# Editing a minibinder against a Nitrobacteraceae response regulator

The target was a response regulator transcription factor from Nitrobacteraceae, possibly just one domain of it, and the starting design was a 63-residue minibinder. Each reported effect rests on how a modelled interface was rated, so structures and outcomes alike were computed rather than measured.

Target sequence: MHRLQAARRAHLAIEGDRHAYLASICEAEARFMTLSERERQVLQHVVSGHANKQIASALGIAEVTVKLHRGAMMRKMSAASLVDLVRMWDAMVRFVD

Starting design: MSEKEKIRKKIEKDTKELIKQTEKLIDKLINGKNVDPYVIAAIIPFIKILTRRIKRLVKKLLA

Co-folded model of the target and the binder:
């Protein structure tokens, strides 16, 4: 009896964790869909480890413009740090339905 | 507006955007010259995530 109830509780906890995980992915995707085209391009460079100067050169824009796009992108993603952004990005890209 | 009509409108909007981005990707692959590979790489996950969102909306509509 107790082992069956414990197994049921463990199963429900796993289902709850997966539901929360899916909700967090959906939230991250919703934020990503609010980015401009330029903000998505900057995001792609940022998560690949490129500095603002490298991004500016690659996109053919001023470094100050990269900083503006990066700032807007971080705000729209609600990312507190680069590590937070990369974690969000990896989760979205690796997620398989 | 009904919940189903809201879902239909979201599907229509996302499908138009998907077509636009797919055509943009194809154009850059066929006609692009000296295009920053990260510009191209930015389009692919956008299309993937957009497709995923459309699939979820279709499931809600048909449920």
């Amino acid at each position: 009896m107790h082992r069956l109830q414990a197994a049921r509780r463990a199963h429900l906890a796993i289902e709850g964790d997966r539901h929360a995980y899916l909700a967090s992915i959906c939230e991250a995707e919703a934020r990503f869909m609010t980015l401009s085209e330029r903000e998505r391009q900057v995001l792609q460079h940022v998560v690949s480890g490129h500095a603002n100067k490298q991004i500016a050169s690659a996109l053919g824009i001023a470094e100050v413009t990269v900083k503006l796009h990066r700032g807007a992108m971080m705000r729209k993603m609600s990312a507190a740090s680069l590590v937070d952004l990369v974690r969000m990005w990896d989760a979205m890209v690796r997620f398989v339905d | 507006m009904s919940e189903k009509e809201k879902i239909r409108k979201k599907i229509e909007k996302d499908t138009k955007e998907l077509i636009k981005q797919t055509e943009k990707l194809i154009d850059k692959l066929i006609n692009g010259k000296n295009v920053d590979p990260y510009v191209i790489a930015a389009i692919i996950p956008f299309i993937k995530i957009l497709t995923r969102r459309i699939k979820r909306l279709v499931k809600k509509l048909l449920a």

The binder had two helices joined by a loop, with helix 2 making most of the contacts. Near its start, Y38, V39, A41 and A42 lay against the target stretch from R40 to H50. Further along, P45 rested on target W89, while F46, I49 and L50 covered the patch around target F32 and M33. Beyond them, R52 and R56 formed salt bridges with target E29. The binder's loop reached target H45 through D36, and helix 1 reached target E37 through K24.

Each mutant was compared with the parent sequence, meaning the best design up to that point.

## Helix 1 and the loop

Q21R changed a helix 1 glutamine that only grazed target R40. Scoring the mutant suggested poorer binding, and it was dropped. The arginine formed a salt bridge with target E37 but also sat close to target R40, where repulsion between like charges may have outweighed the gain.

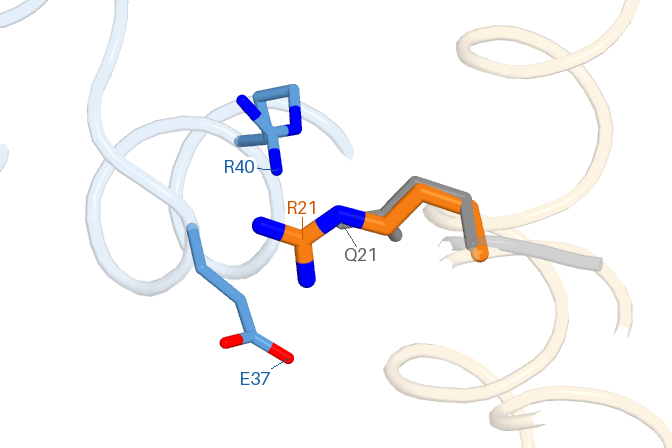
Q21R beside target E37 and R40, with the old side chain in gray, the new one in orange and target residues in blue. Only one of the repeated predictions is pictured each time, with dashes for its possible hydrogen bonds; the discussion ignores those that don't recur across predictions.

D36H replaced the loop aspartate that hydrogen-bonded to target H45 and lay against target A58. With this edit, the binder was predicted to bind less strongly, so the aspartate stayed. Histidine still touched A58 but lost the bond to H45, the likeliest cost. Elsewhere, binder Y38 gained a hydrogen bond to target S48, and binder K48 lost one to the backbone of target V93.

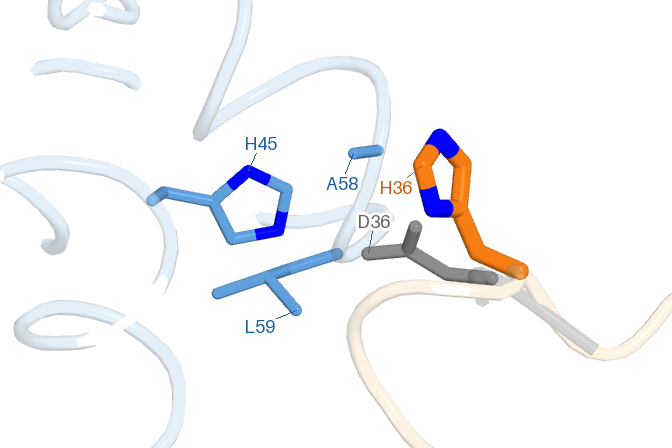
D36H with target H45, A58 and L59.

## Helix 2 and the loop leading into it

K48D/I49R changed two neighbours in helix 2. K48 had bonded to the backbone of target V93, and I49 had nestled among target E29, F32, M33 and M92. Predicted binding after the pair was far weaker, and neither edit was kept. The mutant could not be placed reliably on the target. Pushing arginine into a largely nonpolar patch was a plausible cause, though its effect could not be separated from the charge reversal beside it.

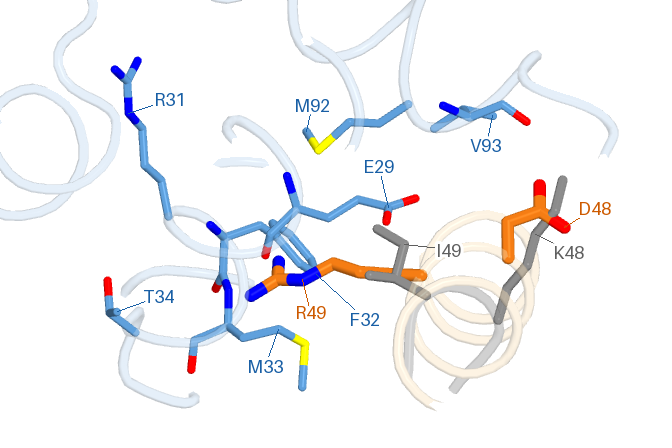
K48D/I49R laid onto the parent's pose, with target E29, F32, M33, M92 and V93 among the residues drawn.

D36W put a large aromatic ring in place of the aspartate bonded to target H45. Scoring suggested much poorer binding, and the parent sequence stood. Tryptophan lay against target H45 and A58 without the hydrogen bond, while binder Y38 lost target Q44 and binder V39 lost target Q41. Its bulk probably disturbed the seating of helix 2.

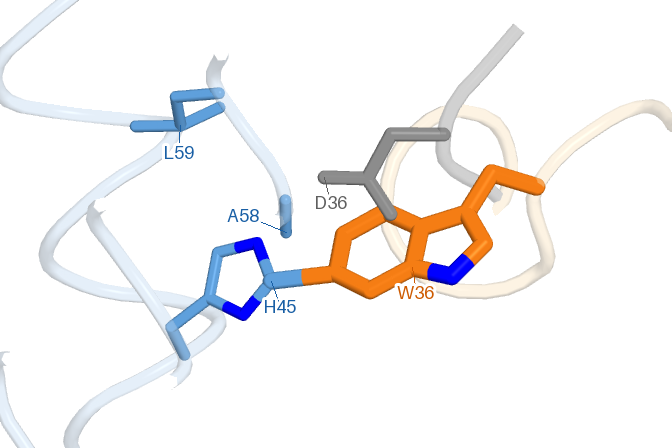
D36W with target H45, A58 and L59.

R56F replaced a late helix 2 arginine that touched target C26 and paired with target E29. The edited binder was expected to bind about as strongly as before and was not adopted. Phenylalanine found no steady partner. Binder K48, R52 and R53 also lost contacts, while binder P45 gained target F32. The lost salt bridge seemed dispensable, perhaps because R52 also paired with E29.

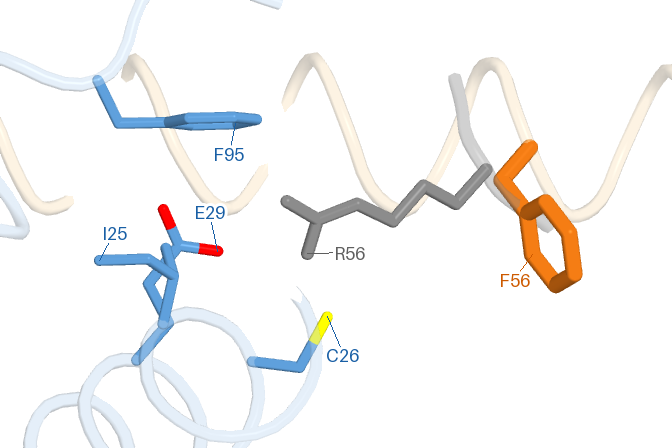
R56F with target I25, C26, E29 and F95.

Y38R exchanged the tyrosine near the start of helix 2, whose ring lay against target Q44, H45, S48 and H50. Computed binding after the edit was far weaker, so tyrosine remained. No dependable pose emerged for the mutant. A flexible, charged chain was probably a poor substitute for a flat ring among these polar side chains.

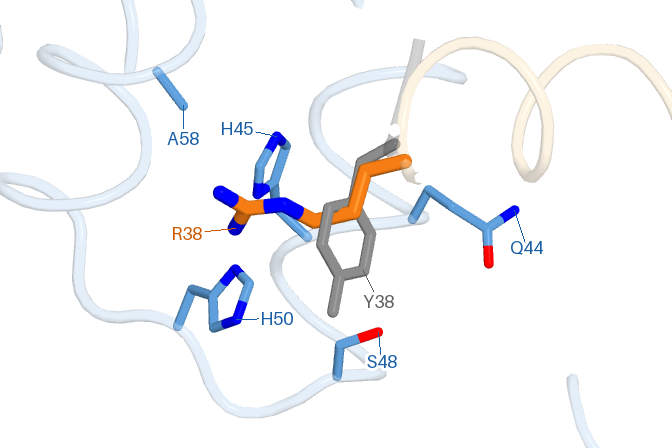
Y38R laid onto the parent's pose, with target Q44, H45, S48, H50 and A58.

A41P altered a helix 2 alanine resting on target Q44. Scoring pointed to much poorer binding, and the edit was discarded. Proline hardly reached Q44, binder V39 lost target Q41, and binder I49 lost target M33. Proline restricts the backbone and lacks an amide hydrogen, so it may have distorted the helix here.

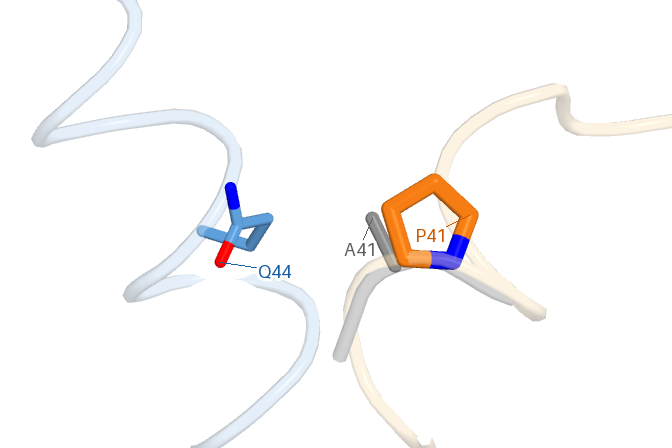
A41P with target Q44.

## Around target R40 and H45

Q21N shortened the helix 1 glutamine that brushed target R40. The mutant was predicted to bind about as well as the parent sequence, which was retained. Asparagine brushed R40 in the same way, and binder K48 lost its backbone bond without evident cost. Together with Q21R, this suggested that the charge at position 21 mattered more than the length of a neutral side chain.

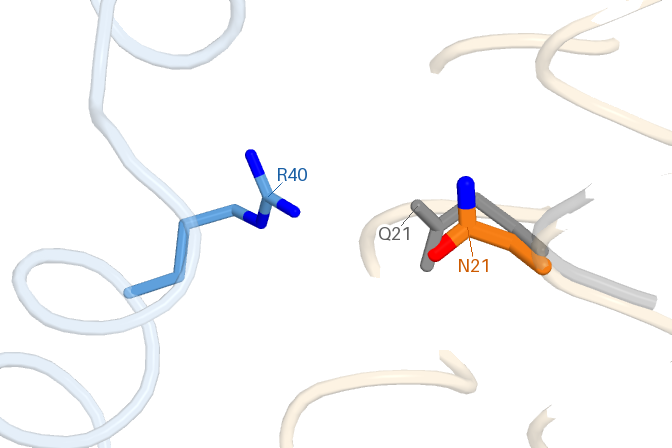
Q21N with target R40.

A42G removed the helix 2 methyl group that sat against target R40 and Q41. Modelled binding was weaker afterwards, and the edit was rejected. Glycine gave up both contacts and only skimmed target Q44. Lost packing and glycine's low helix propensity could both have contributed.

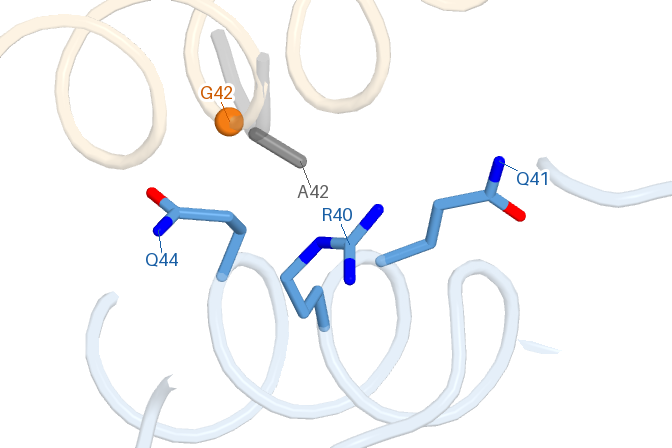
A42G with target R40, Q41 and Q44.

D36N swapped the aspartate bonded to target H45 for its neutral counterpart. Scoring suggested poorer binding, so the parent sequence was unchanged. Asparagine bonded to the backbone of target A58 instead of to H45. With size nearly constant, the result implied that the carboxylate itself suited the histidine.

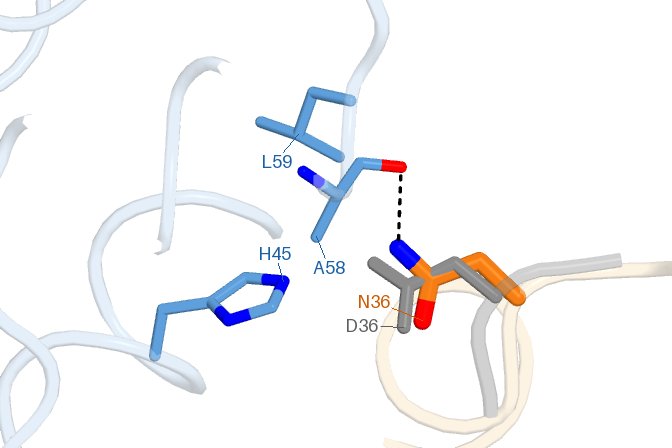
D36N with target H45, A58 and L59.

## Along helix 2 and its flanks

K48I replaced the helix 2 lysine that hydrogen-bonded to the backbone of target V93. With this edit, the binder was predicted to bind more strongly, and the mutant became the parent sequence. Isoleucine made no steady target contact, so the contacts did not explain the gain. The lysine's bond had already vanished in several other mutants and was probably worth little.

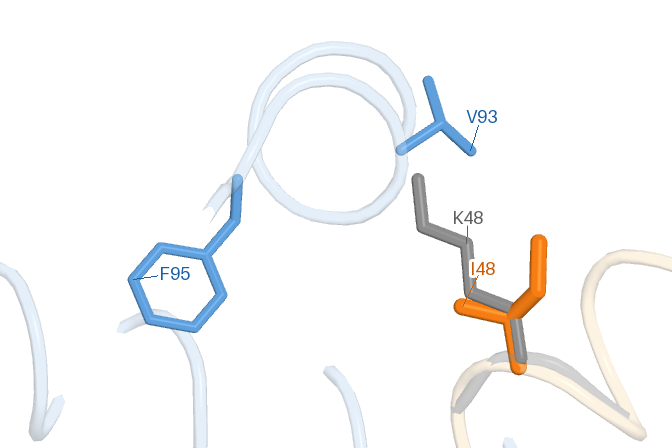
K48I with target V93 and F95.

D36V placed a branched, nonpolar residue in the loop, where aspartate bonded to target H45. Predicted binding after the edit was far weaker, and it was not carried forward. Valine had no lasting contact with the target, and binder V39 again lost target Q41. As with tryptophan, losing the polar bond seemed to loosen the adjoining helix turn.

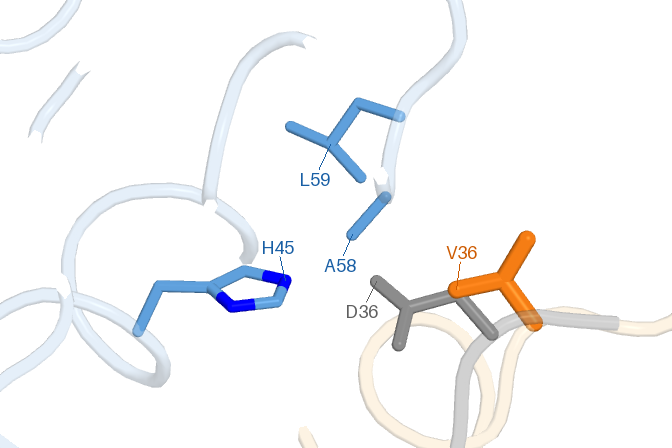
D36V with target H45, A58 and L59.

A42S/I49V combined two small changes in helix 2. In the parent sequence, A42 touched target R40 and Q41, and I49 touched target E29, F32 and M33. Scoring suggested better binding, and both edits joined K48I. Serine lay against target Q41 and Q44, while valine kept the isoleucine's partners and added target M92. Binder A41 regained target Q44, and binder K59 formed a salt bridge with target D97. The helix may have settled more comfortably, but neither edit could be credited alone.

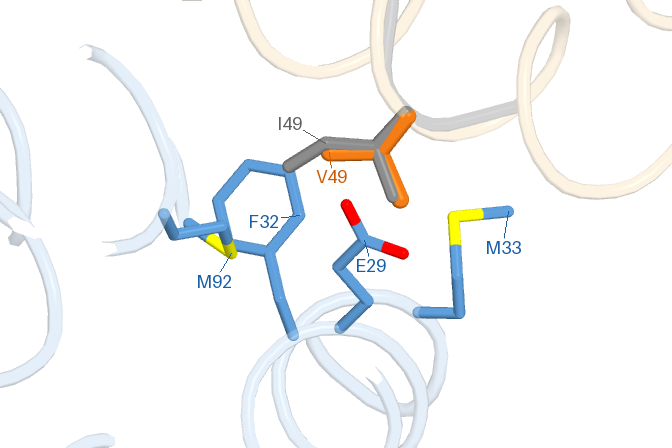
I49V with target E29, F32, M33 and M92.

F46Y added a hydroxyl to the helix 2 ring lying on target F32, M33 and R40. This binder was expected to bind just about as strongly, and phenylalanine was kept. Tyrosine held all three partners, although binder R56 lost target C26 and the bridge from binder K59 disappeared. The shared aromatic ring appeared to do the work.

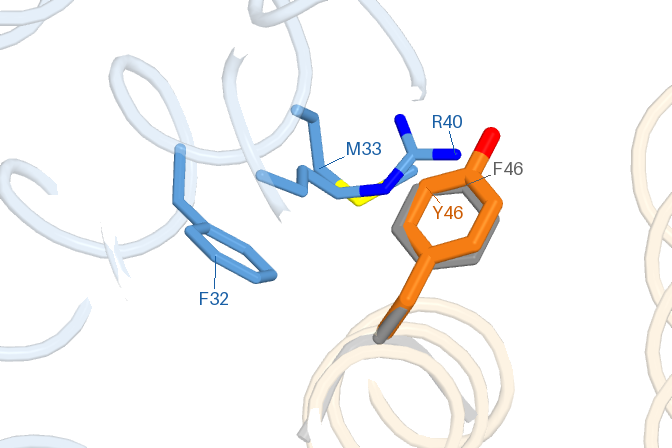
F46Y with target F32, M33 and R40.

K24E/R52Y removed a positive charge from each helix. K24 had paired with target E37. R52 had paired with target E29, bonded to the backbone of target M92 and F95, and leaned on F95. Computed binding after these edits was far weaker, and both were dropped. Glutamate now faced the like-charged E37, tyrosine touched only target V96, and binder K59 lost its bridge. Either the new repulsion or the loss of the arginine's network could have been responsible, or both.

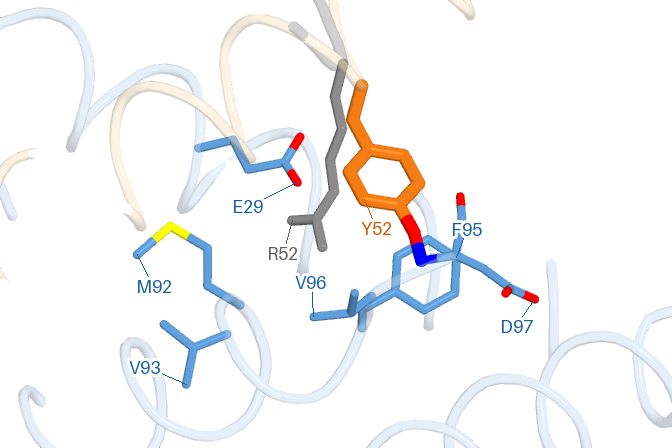
R52Y with target E29, M92, V93, F95, V96 and D97.

V58I enlarged a valine near the end of helix 2 that had no steady target contact. Scoring suggested essentially unchanged binding, so valine stayed. Isoleucine was equally detached, as fitted a conservative change away from the interface.

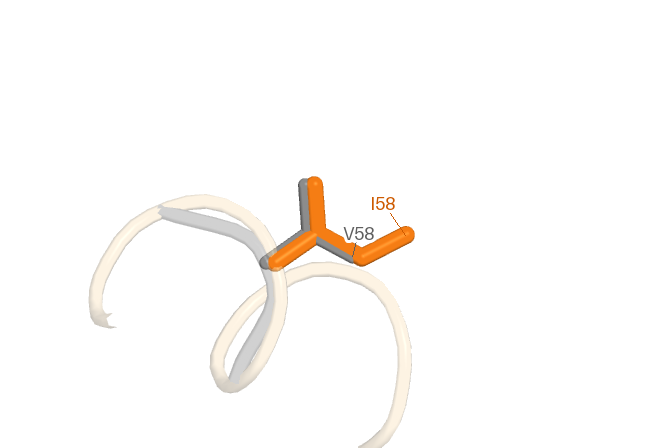
V58I, with no target residue near enough to be drawn.

## The patch around target Q44

D36G/A41I removed the loop side chain bonded to target H45 and enlarged the alanine resting on target Q44. So edited, the binder was predicted to bind far less strongly, and the parent sequence stood. Glycine made no steady contact, and isoleucine scarcely touched Q44. Binder V39, S42 and K59 each lost a partner too. The missing aspartate fitted the earlier results at position 36, leaving the isoleucine's share uncertain.

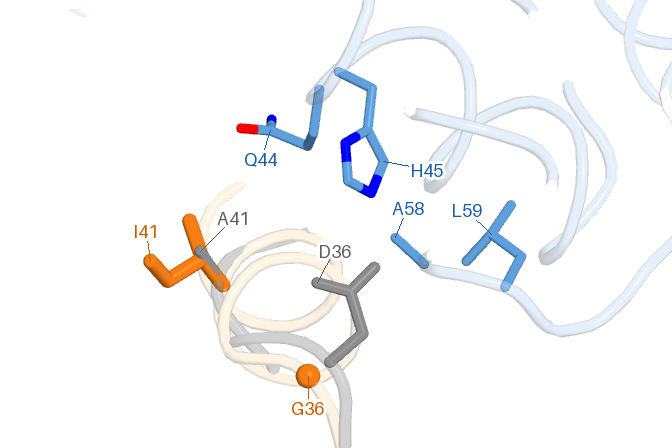
D36G/A41I with target Q44, H45, A58 and L59.

P45T replaced a proline within helix 2 that by then only grazed target F32, Q44 and V93. Predicted binding after the edit was stronger, and it entered the parent sequence. Threonine settled against F32, and binder S42 traded target Q44 for target R40. Firmer packing may have helped, as may the restored backbone amide hydrogen, which lets a helix bond more regularly.

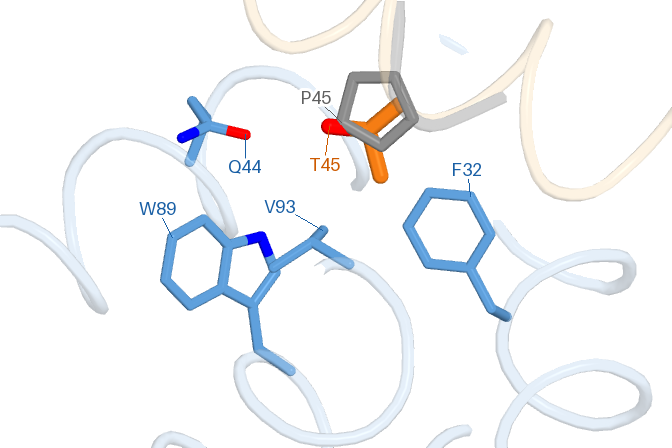
P45T with target F32, Q44, W89 and V93.

Y38H/A41T changed the tyrosine lying on target Q44, H45, S48 and H50, along with the alanine on target Q44. Scoring suggested roughly unchanged binding, and the pair was not adopted. Histidine kept every partner except S48, threonine still touched Q44, and binder K55 gained a salt bridge with target D97. A smaller ring and a modest polar side chain seemed acceptable, at least together.

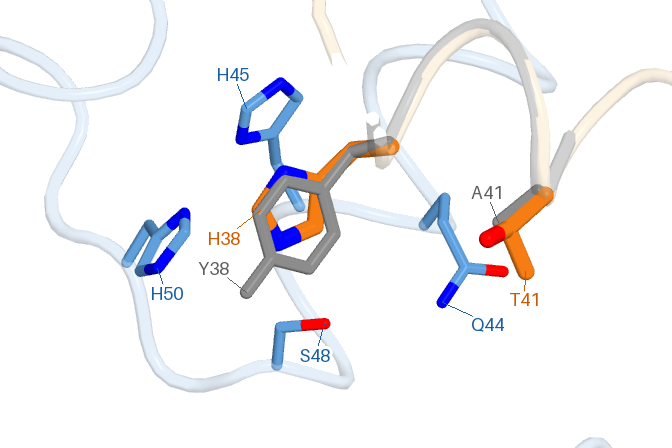
Y38H/A41T with target Q44, H45, S48 and H50.

## The whole interface

The best design carried A42S/P45T/K48I/I49V. It was predicted to bind far better than the starting design, with a confidently modelled interface.

Final design: MSEKEKIRKKIEKDTKELIKQTEKLIDKLINGKNVDPYVIASIITFIIVLTRRIKRLVKKLLA

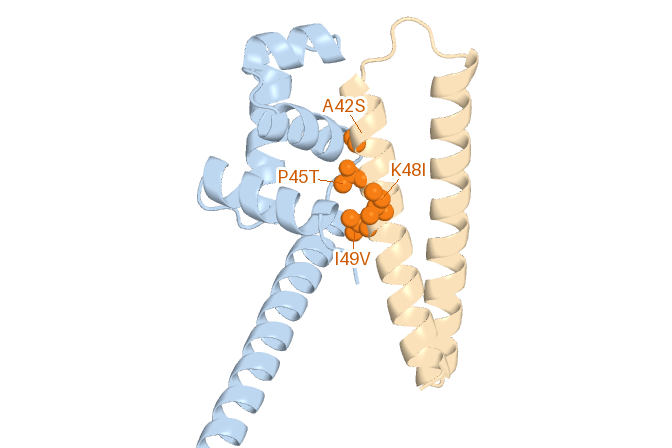
The final complex, with the target in pale blue, the binder in pale orange and side chains that differ from the start as orange spheres.

The predictions favored a helix spanning the target's polar Q44/H45 patch and its nonpolar F32/M33 patch. At the polar end, they favored aspartate at binder position 36, since every replacement lost the bond to target H45 and fared worse. They also favored a ring at binder position 38 and small residues at 41 and 42. Over the nonpolar patch, the preferred binder had threonine at 45, an aromatic ring at 46 and valine at 49, the valine having arrived together with serine at 42. Isoleucine was preferred to lysine at binder position 48, for no reason the contacts revealed.

Binder K24 and R52, facing target E37 and E29, appeared worth keeping, though they were only tested together, whereas binder R56 was replaceable. On the binder, the predictions argued against arginine at 21 or 38, proline at 41, glycine at 42, and the combination of aspartate at 48 with arginine at 49.